# Nanobody interface review: a tetratricopeptide repeat-containing protein

The target is a tetratricopeptide repeat-containing protein from Actinomycetes.

Target sequence: MLTPEFKSGTSSDEGRTLLPSLAAQLTGDPDTARDGFERVFKARKGTHSGDVADVLLGNLLIQSGDPAAALEPLSYTRGRCDGTFAGYAAHLEWHVLIGQDEKERASKVLQ

Starting nanobody, numbered sequentially along the chain: QVQLVESGGGLVQAGGSLRLSCAASGYTSNINAMGWFRQAPGKEREGVAAMNRDTGVALYADSVKGRFTISRDKGKNTVYLQMDSLKPEDTATYYCAANRYISLRDYSDHWGQGTQVTVSS

Structure prediction before any mutation:
Amino acid sequence: MLTPEFKSGTSSDEGRTLLPSLAAQLTGDPDTARDGFERVFKARKGTHSGDVADVLLGNLLIQSGDPAAALEPLSYTRGRCDGTFAGYAAHLEWHVLIGQDEKERASKVLQ
Amino acid sequence: QVQLVESGGGLVQAGGSLRLSCAASGYTSNINAMGWFRQAPGKEREGVAAMNRDTGVALYADSVKGRFTISRDKGKNTVYLQMDSLKPEDTATYYCAANRYISLRDYSDHWGQGTQVTVSS
Repeated sequence: MLTPEFKSGTSSDEGRTLLPSLAAQLTGDPDTARDGFERVFKARKGTHSGDVADVLLGNLLIQSGDPAAALEPLSYTRGRCDGTFAGYAAHLEWHVLIGQDEKERASKVLQ
Repeated sequence: QVQLVESGGGLVQAGGSLRLSCAASGYTSNINAMGWFRQAPGKEREGVAAMNRDTGVALYADSVKGRFTISRDKGKNTVYLQMDSLKPEDTATYYCAANRYISLRDYSDHWGQGTQVTVSS
């Protein structure tokens, strides 16, 4: 069972932007999804909502075949000092680096 | 190909609870998100709750936040929608959806056949 922090941690942007963006991803419109995640990330940088947007953006970029573009947003989330999503971001970042055969960089991400 | 099988719909009194299940089978390794949509007669289909499979991030429509909970099983191929404090306005056909990416431009969405939820006053 996943922790309740993920279901209860999103801000007022959850219903207005993040869910519609994830719903757009589910319905085959990743451009709309990416735009929505980017908008919340930029507007809410340094907050929980910004971290949720950043992790979703990173995951979308990996799944849509642009994993190199995911490295910067995932590294940002991994490095945050109040890092609710740091472990998930590190896991996704590790996955990208392993897929690129960057074994030494990947091991550093999980330290 | 991916098959989605929904279950758990039915008739319930206002204030009651239902739990919907959606089991994915087939080529499930590349599923990246799963979620629930609903459509009432005469209304547009709307997203209700969705979850990113690998991260477990869950998001909700404002109309259901605090009453509905999306969750997943250990294998991440089944998602659930726990619906508490049901209201007549929750009456709809509920559809499970999943998105799958195979490559950069090779992605597809998959839908279940829907399950009816009817909430009587």

All structures and binding outcomes here are computed predictions, not measurements.

## CDR3 and accompanying CDR2 positions

The first design changes the binder's valine 57 to isoleucine, asparagine 99 to serine and serine 103 to glycine. Val57 rests on target Phe6 and Leu56, Asn99 contacts Leu26 and hydrogen-bonds to the Gln25 backbone, and Ser103 grazes Ser64. In complex with the target, this variant is predicted to enhance affinity, so it becomes the template, the running best on which later designs build. Ile57 adds target Val52 and Val55, while Ser99 keeps Leu26 but loses the hydrogen bond. Fuller hydrophobic packing may help, though no replacement can be credited individually.

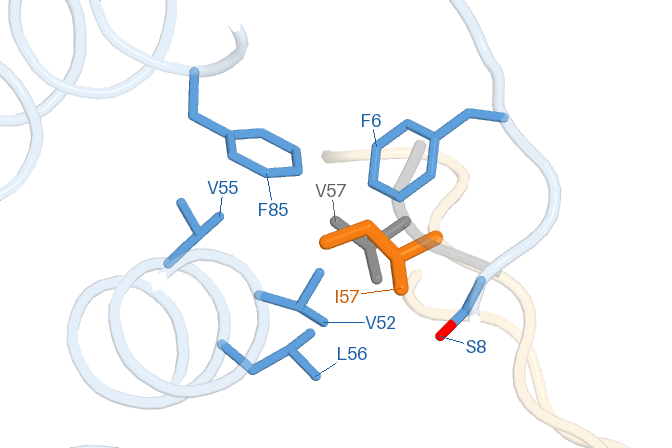
Valine 57 to isoleucine near target Phe6, Val52, Val55 and Leu56, with the old side chain gray, the new one orange and target residues blue. These views use one predicted model apiece and draw its polar contacts as dashes; the discussion ignores those that don't recur across predictions.

Next comes leucine 104 to aspartate, where the leucine lies against target Gly65. With this replacement, predicted binding goes up, and the template takes it on. Asp104 only brushes Ser64 and Gly65, so direct contacts explain little. A charged group may suit this probably exposed spot better than a hydrophobic one.

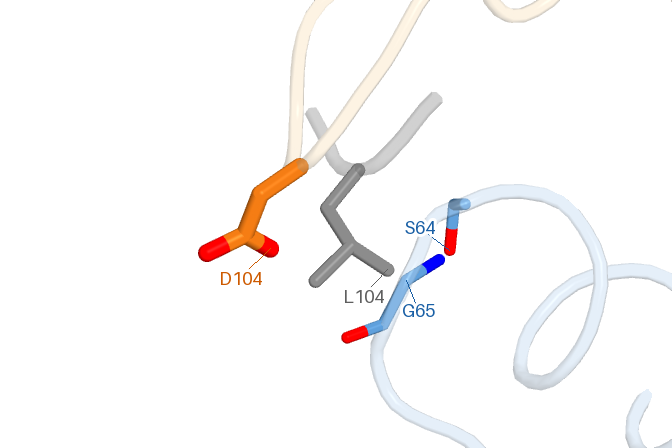
Leucine 104 to aspartate beside target Ser64 and Gly65.

One design combines glycine 56 to leucine, serine 99 to arginine and arginine 105 to lysine. Ser99 sits against target Gln25 and Leu26, while Gly56 and Arg105 skim Phe6 and Ser64, respectively. In the model, the combination seems to hurt binding badly, and it is dropped. No reliable complex emerges. Arg99 may crowd the target, or the loop may need glycine's flexibility at 56.

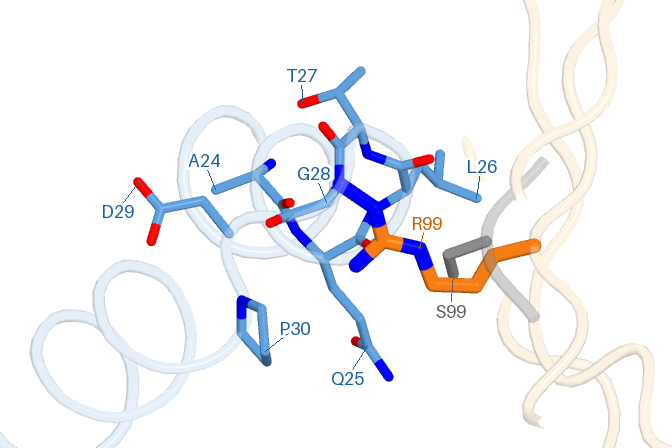
Serine 99 to arginine near target Gln25, Leu26 and Thr27.

Serine 99 to arginine returns with alanine 98 to glycine and aspartate 104 to leucine. Ala98 lightly touches target Leu26, beside Ser99, and Asp104 brushes Ser64 and Gly65. The variant is predicted to reduce affinity sharply, and the template stands. Again the binder finds no dependable placement. Arg99 is the shared suspect, although Gly98 could loosen the loop and Leu104 undoes an earlier gain.

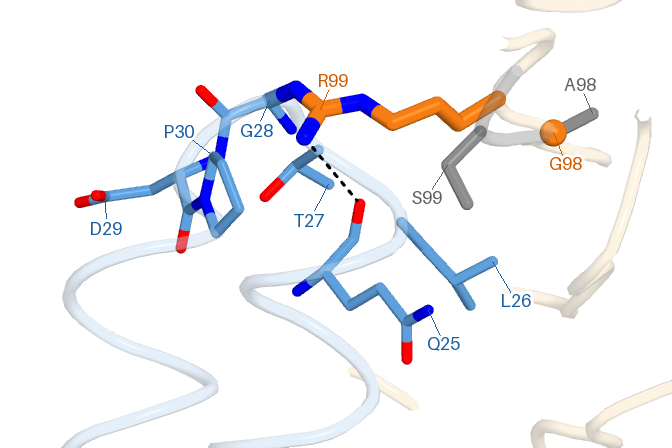
Serine 99 to arginine and alanine 98 to glycine near target Gln25 and Leu26.

Tyrosine 101 to leucine removes a ring that contacts target Pro30, Leu60, Gln63 and Ser64. Modelled binding stays about flat, so the template keeps tyrosine. Leu101 retains only Gln63, while binder Tyr107 picks up Ser64 and releases Gly28. The ring's broader contacts appear dispensable, perhaps because nearby residues adjust.

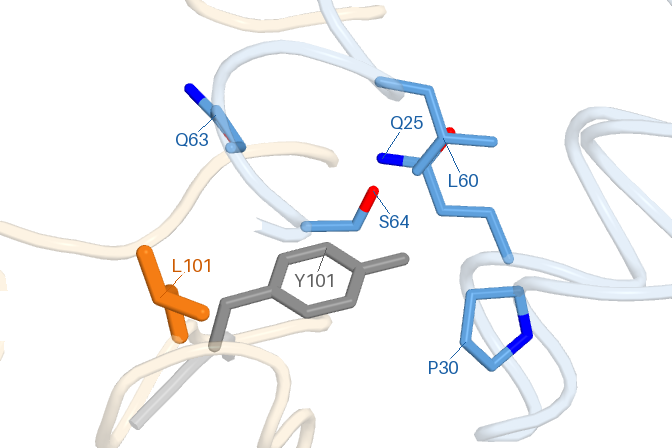
Tyrosine 101 to leucine near target Pro30, Leu60, Gln63 and Ser64.

Another design makes three replacements: threonine 55 to serine, serine 99 to glutamate and tyrosine 107 to proline. Thr55 grazes target Pro4, Phe6, Val55 and Tyr88, Ser99 meets Gln25 and Leu26, and Tyr107 lies on Gly28 and Pro30, hydrogen-bonding to the Gly28 backbone. The prediction suggests severe harm to binding, and none is kept. The binding mode becomes uncertain. A charge beside Leu26 could be responsible, as could proline, which removes the ring and constrains the backbone.

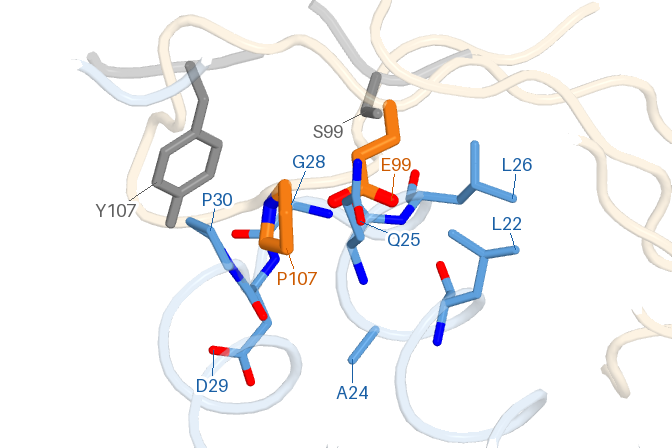
Serine 99 to glutamate and tyrosine 107 to proline, overlaid on the template's pose near target Gln25, Leu26, Gly28 and Pro30.

## CDR2 against the target's helices

Threonine 55 to histidine puts a ring where the binder makes only glancing contact with target Pro4, Phe6, Val55 and Tyr88. This is predicted to be a strongly affinity-reducing change, and Thr55 stays. His55 reaches Val55, Tyr88 and Leu92 and makes a backbone hydrogen bond with Tyr88, but the binder shifts. Its Asn52 loses a hydrogen bond to target Asn59, and its Asp62 loses a salt bridge to Arg16. Accommodating a polar ring on this largely hydrophobic patch may cost more than the new contacts return.

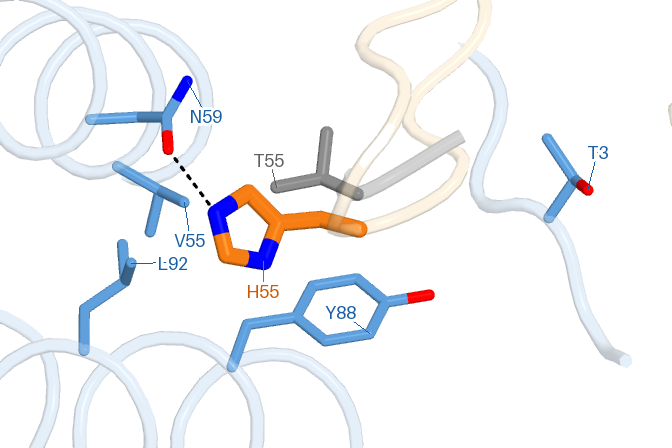
Threonine 55 to histidine near target Val55, Asn59, Tyr88 and Leu92.

Isoleucine 57 to serine shortens the side chain nestled among target Phe6, Val52, Val55 and Leu56. Predicted binding goes down steeply, leaving the template unchanged. The model yields no trustworthy complex, probably because a small hydroxyl side chain leaves this hydrophobic pocket unfilled.

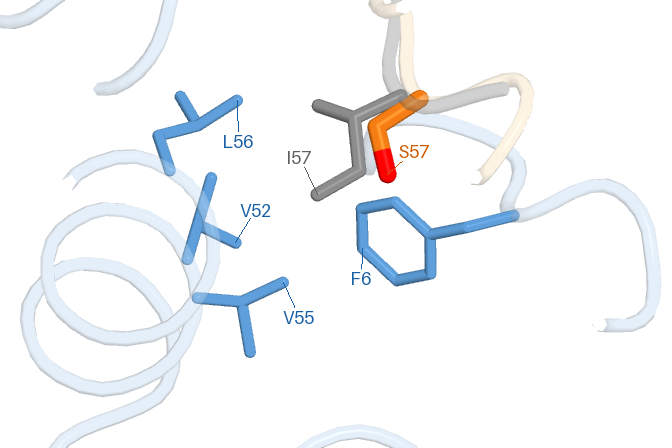
Isoleucine 57 to serine, overlaid on the template's pose among target Phe6, Val52, Val55 and Leu56.

Alanine 50 to glutamate replaces a methyl group resting on target Leu22. By the calculation, it seems very damaging to binding and is set aside. No convincing pose forms. Glutamate would likely force both bulk and charge against a leucine-rich helix face.

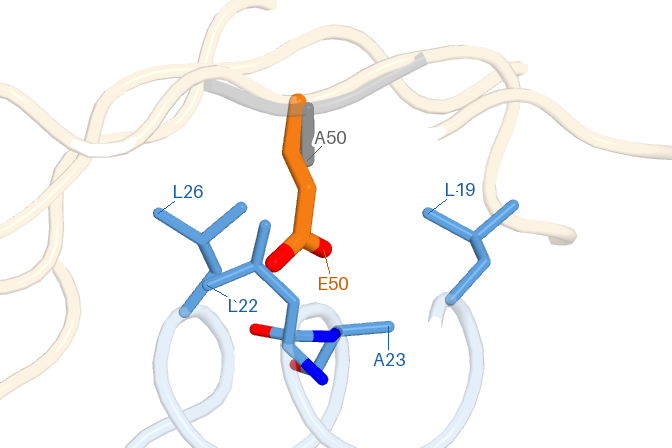
Alanine 50 to glutamate, overlaid on the template's pose near target Leu19, Leu22 and Leu26.

Alanine 50 to serine adds just a hydroxyl at the same Leu22 contact. This variant is also predicted to reduce affinity greatly, so alanine remains. The binder again lacks a reliable placement. Since serine is small, both results together suggest that this site tolerates buried polarity poorly.

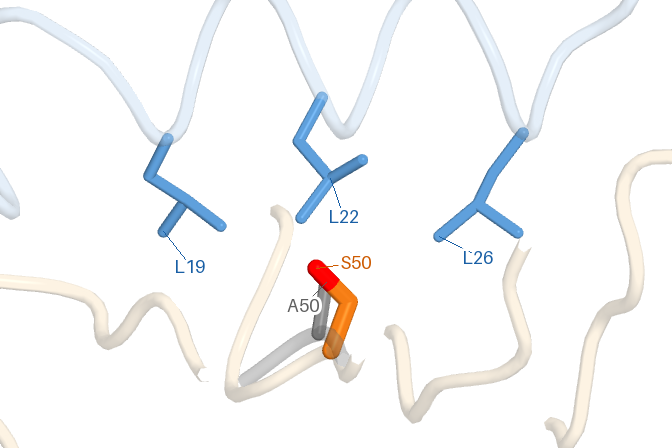
Alanine 50 to serine, overlaid on the template's pose near target Leu19, Leu22 and Leu26.

Isoleucine 57 to leucine moves the branch point of the side chain touching target Phe6, Val52, Val55 and Leu56. Binding is expected to stay roughly level, and the template retains isoleucine. Leu57 holds Phe6 and Val52, trading the other two for Thr10. Hydrophobic bulk seems to matter more here than exact shape.

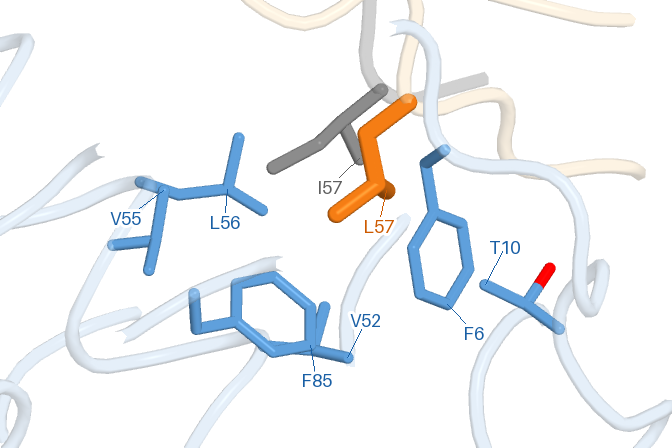
Isoleucine 57 to leucine near target Phe6, Thr10, Val52 and Leu56.

Asparagine 52 to tyrosine alters a binder residue that leans on target Leu56 and hydrogen-bonds to Asn59. The replacement seems to hurt modelled binding heavily and is not adopted. No well-defined complex results. The large ring probably cannot fit the amide's space or reproduce its hydrogen bond.

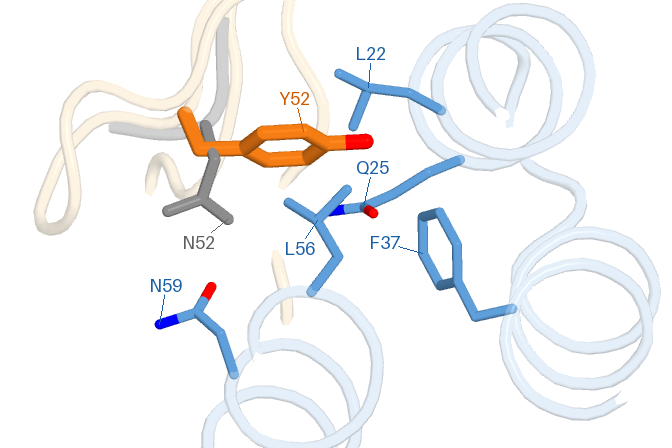
Asparagine 52 to tyrosine, overlaid on the template's pose near target Leu22, Leu56 and Asn59.

The next design joins isoleucine 57 to valine, serine 99 to aspartate and aspartate 104 to leucine. The old residues touch the target's Phe6 pocket, Gln25 and Leu26, and, faintly, Ser64 and Gly65, respectively. The variant is predicted to be far weaker, and the template holds. Its docking is unresolved. Val57 and Leu104 both occur in the starting binder, which does dock, so suspicion falls on the charge at 99, though it is not isolated.

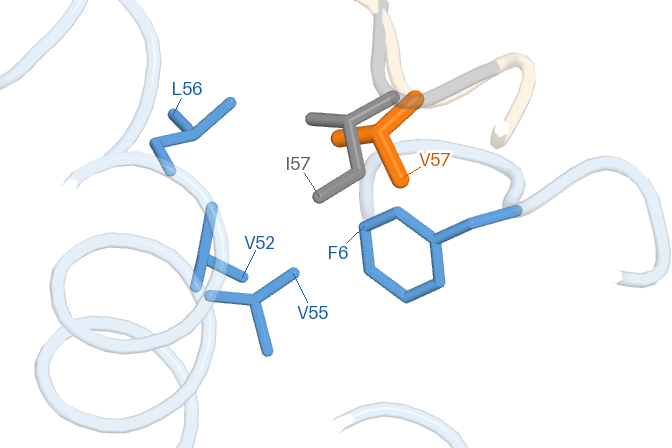
Isoleucine 57 to valine, overlaid on the template's pose among target Phe6, Val52, Val55 and Leu56.

Alanine 50 to tryptophan comes with isoleucine 57 to phenylalanine and aspartate 109 to serine. Ala50 meets target Leu22, Ile57 fills the Phe6 pocket, and Asp109 contacts Thr27 and Gly28. With all three applied, computed binding falls a long way, and they are discarded. No credible pose remains. Tryptophan in a methyl-sized space is a plausible cause, but the other replacements may contribute.

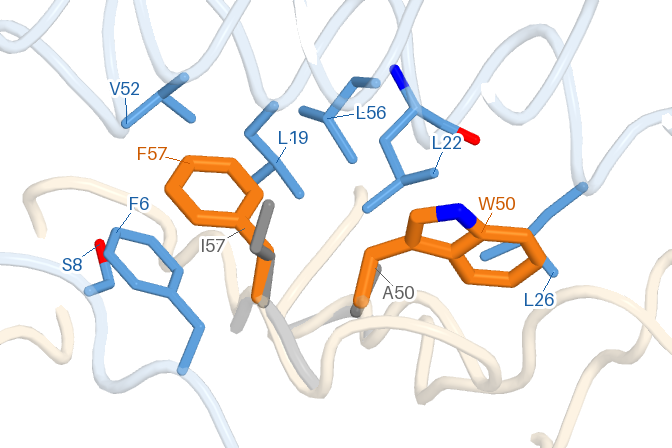
Isoleucine 57 to phenylalanine and alanine 50 to tryptophan, overlaid on the template's pose near target Phe6, Leu22 and Leu56.

Threonine 55 to phenylalanine revisits the light contact with target Pro4, Phe6, Val55 and Tyr88. In the model it seems to help binding, and it enters the template. Phe55 lies against Val55, Tyr88, His91 and Leu92, while binder Ile57 gains Tyr88 and gives up Val52. Unlike histidine, this ring has no polar atoms to satisfy, which may let it cover the patch without displacing the binder.

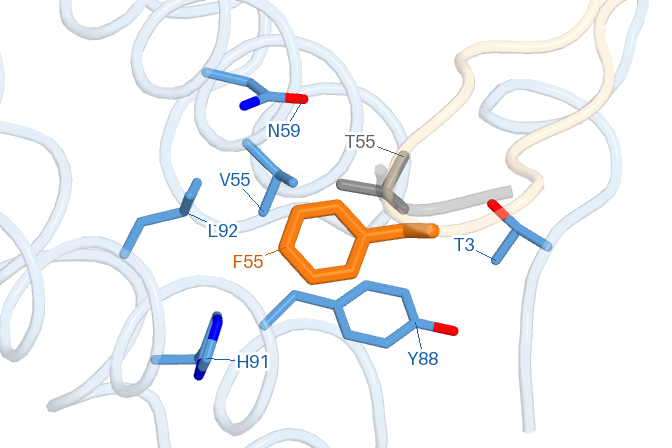
Threonine 55 to phenylalanine near target Val55, Tyr88, His91 and Leu92.

## CDR3 beside target Asp31

Arginine 105 to histidine changes a residue that, in the current template, forms a salt bridge with target Asp31 while lying near the like-charged Arg34. The change is predicted to be about affinity-neutral, so Arg105 stays. His105 instead hydrogen-bonds to the Ser64 backbone. That bond, or relief from repulsion, may offset the lost salt bridge.

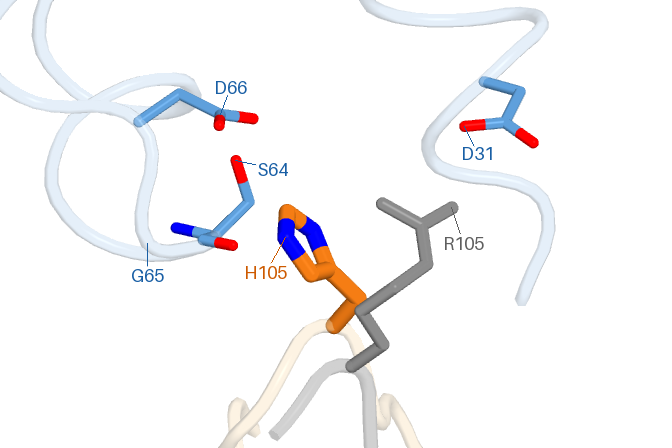
Arginine 105 to histidine near target Asp31 and Ser64.

Arginine 105 to glutamine also removes the charge near target Asp31 and Arg34. Predicted binding stays essentially flat, and the template is unchanged. Gln105 has no lasting target contact, though binder Ser99 and Tyr107 gain hydrogen bonds to the Gln25 backbone. The salt bridge appears to offer little net benefit, perhaps because Arg34 counters it.

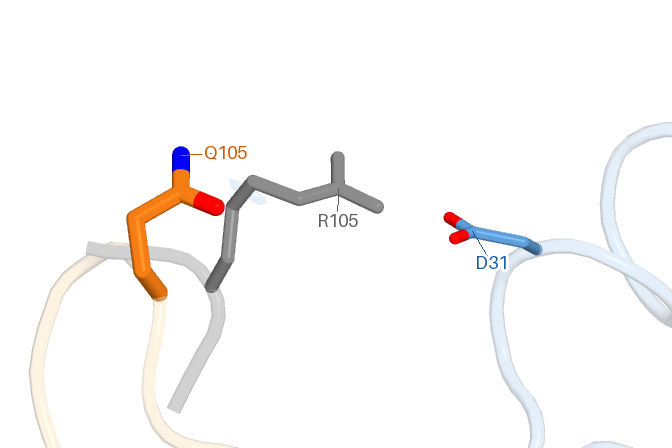
Arginine 105 to glutamine near target Asp31.

## The resulting interface

The best design carries Phe55, Ile57, Ser99, Gly103 and Asp104. It is predicted to bind far better than the starting nanobody, with a confidently modelled interface.

Final sequence: QVQLVESGGGLVQAGGSLRLSCAASGYTSNINAMGWFRQAPGKEREGVAAMNRDFGIALYADSVKGRFTISRDKGKNTVYLQMDSLKPEDTATYYCAASRYIGDRDYSDHWGQGTQVTVSS

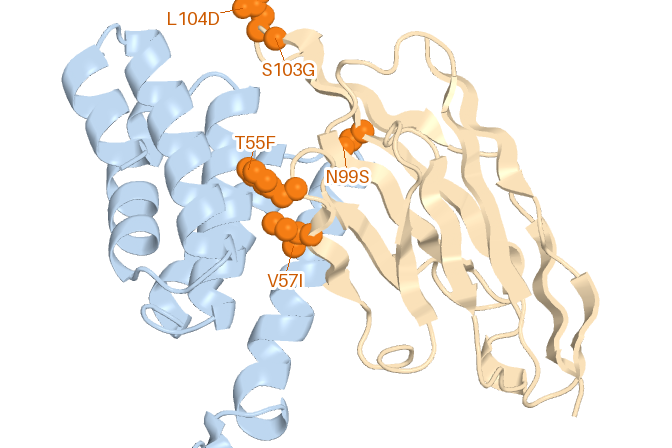
The whole final complex, with the target pale blue, the binder pale orange and side chains that differ from the start as orange spheres.

The predictions favor hydrophobic CDR2 contacts, each sized to its site: phenylalanine at binder position 55 against target Tyr88 and Leu92, isoleucine or leucine at 57 in the pocket by Leu56, and alanine at 50 against Leu22. They also favor keeping binder Asn52, which hydrogen-bonds to target Asn59. Binder Phe37, Leu59 and Trp111 cover the target helix from Leu18 to Thr27, but their importance is untested.

In CDR3, the predictions favor aspartate over leucine at 104 and, more tentatively, a small neutral residue at 99. Positions 101 and 105 tolerate the alternatives tried. They argue against polar side chains at 50 and 57, histidine at 55, tyrosine at 52 and, on evidence from combined replacements only, charge at 99.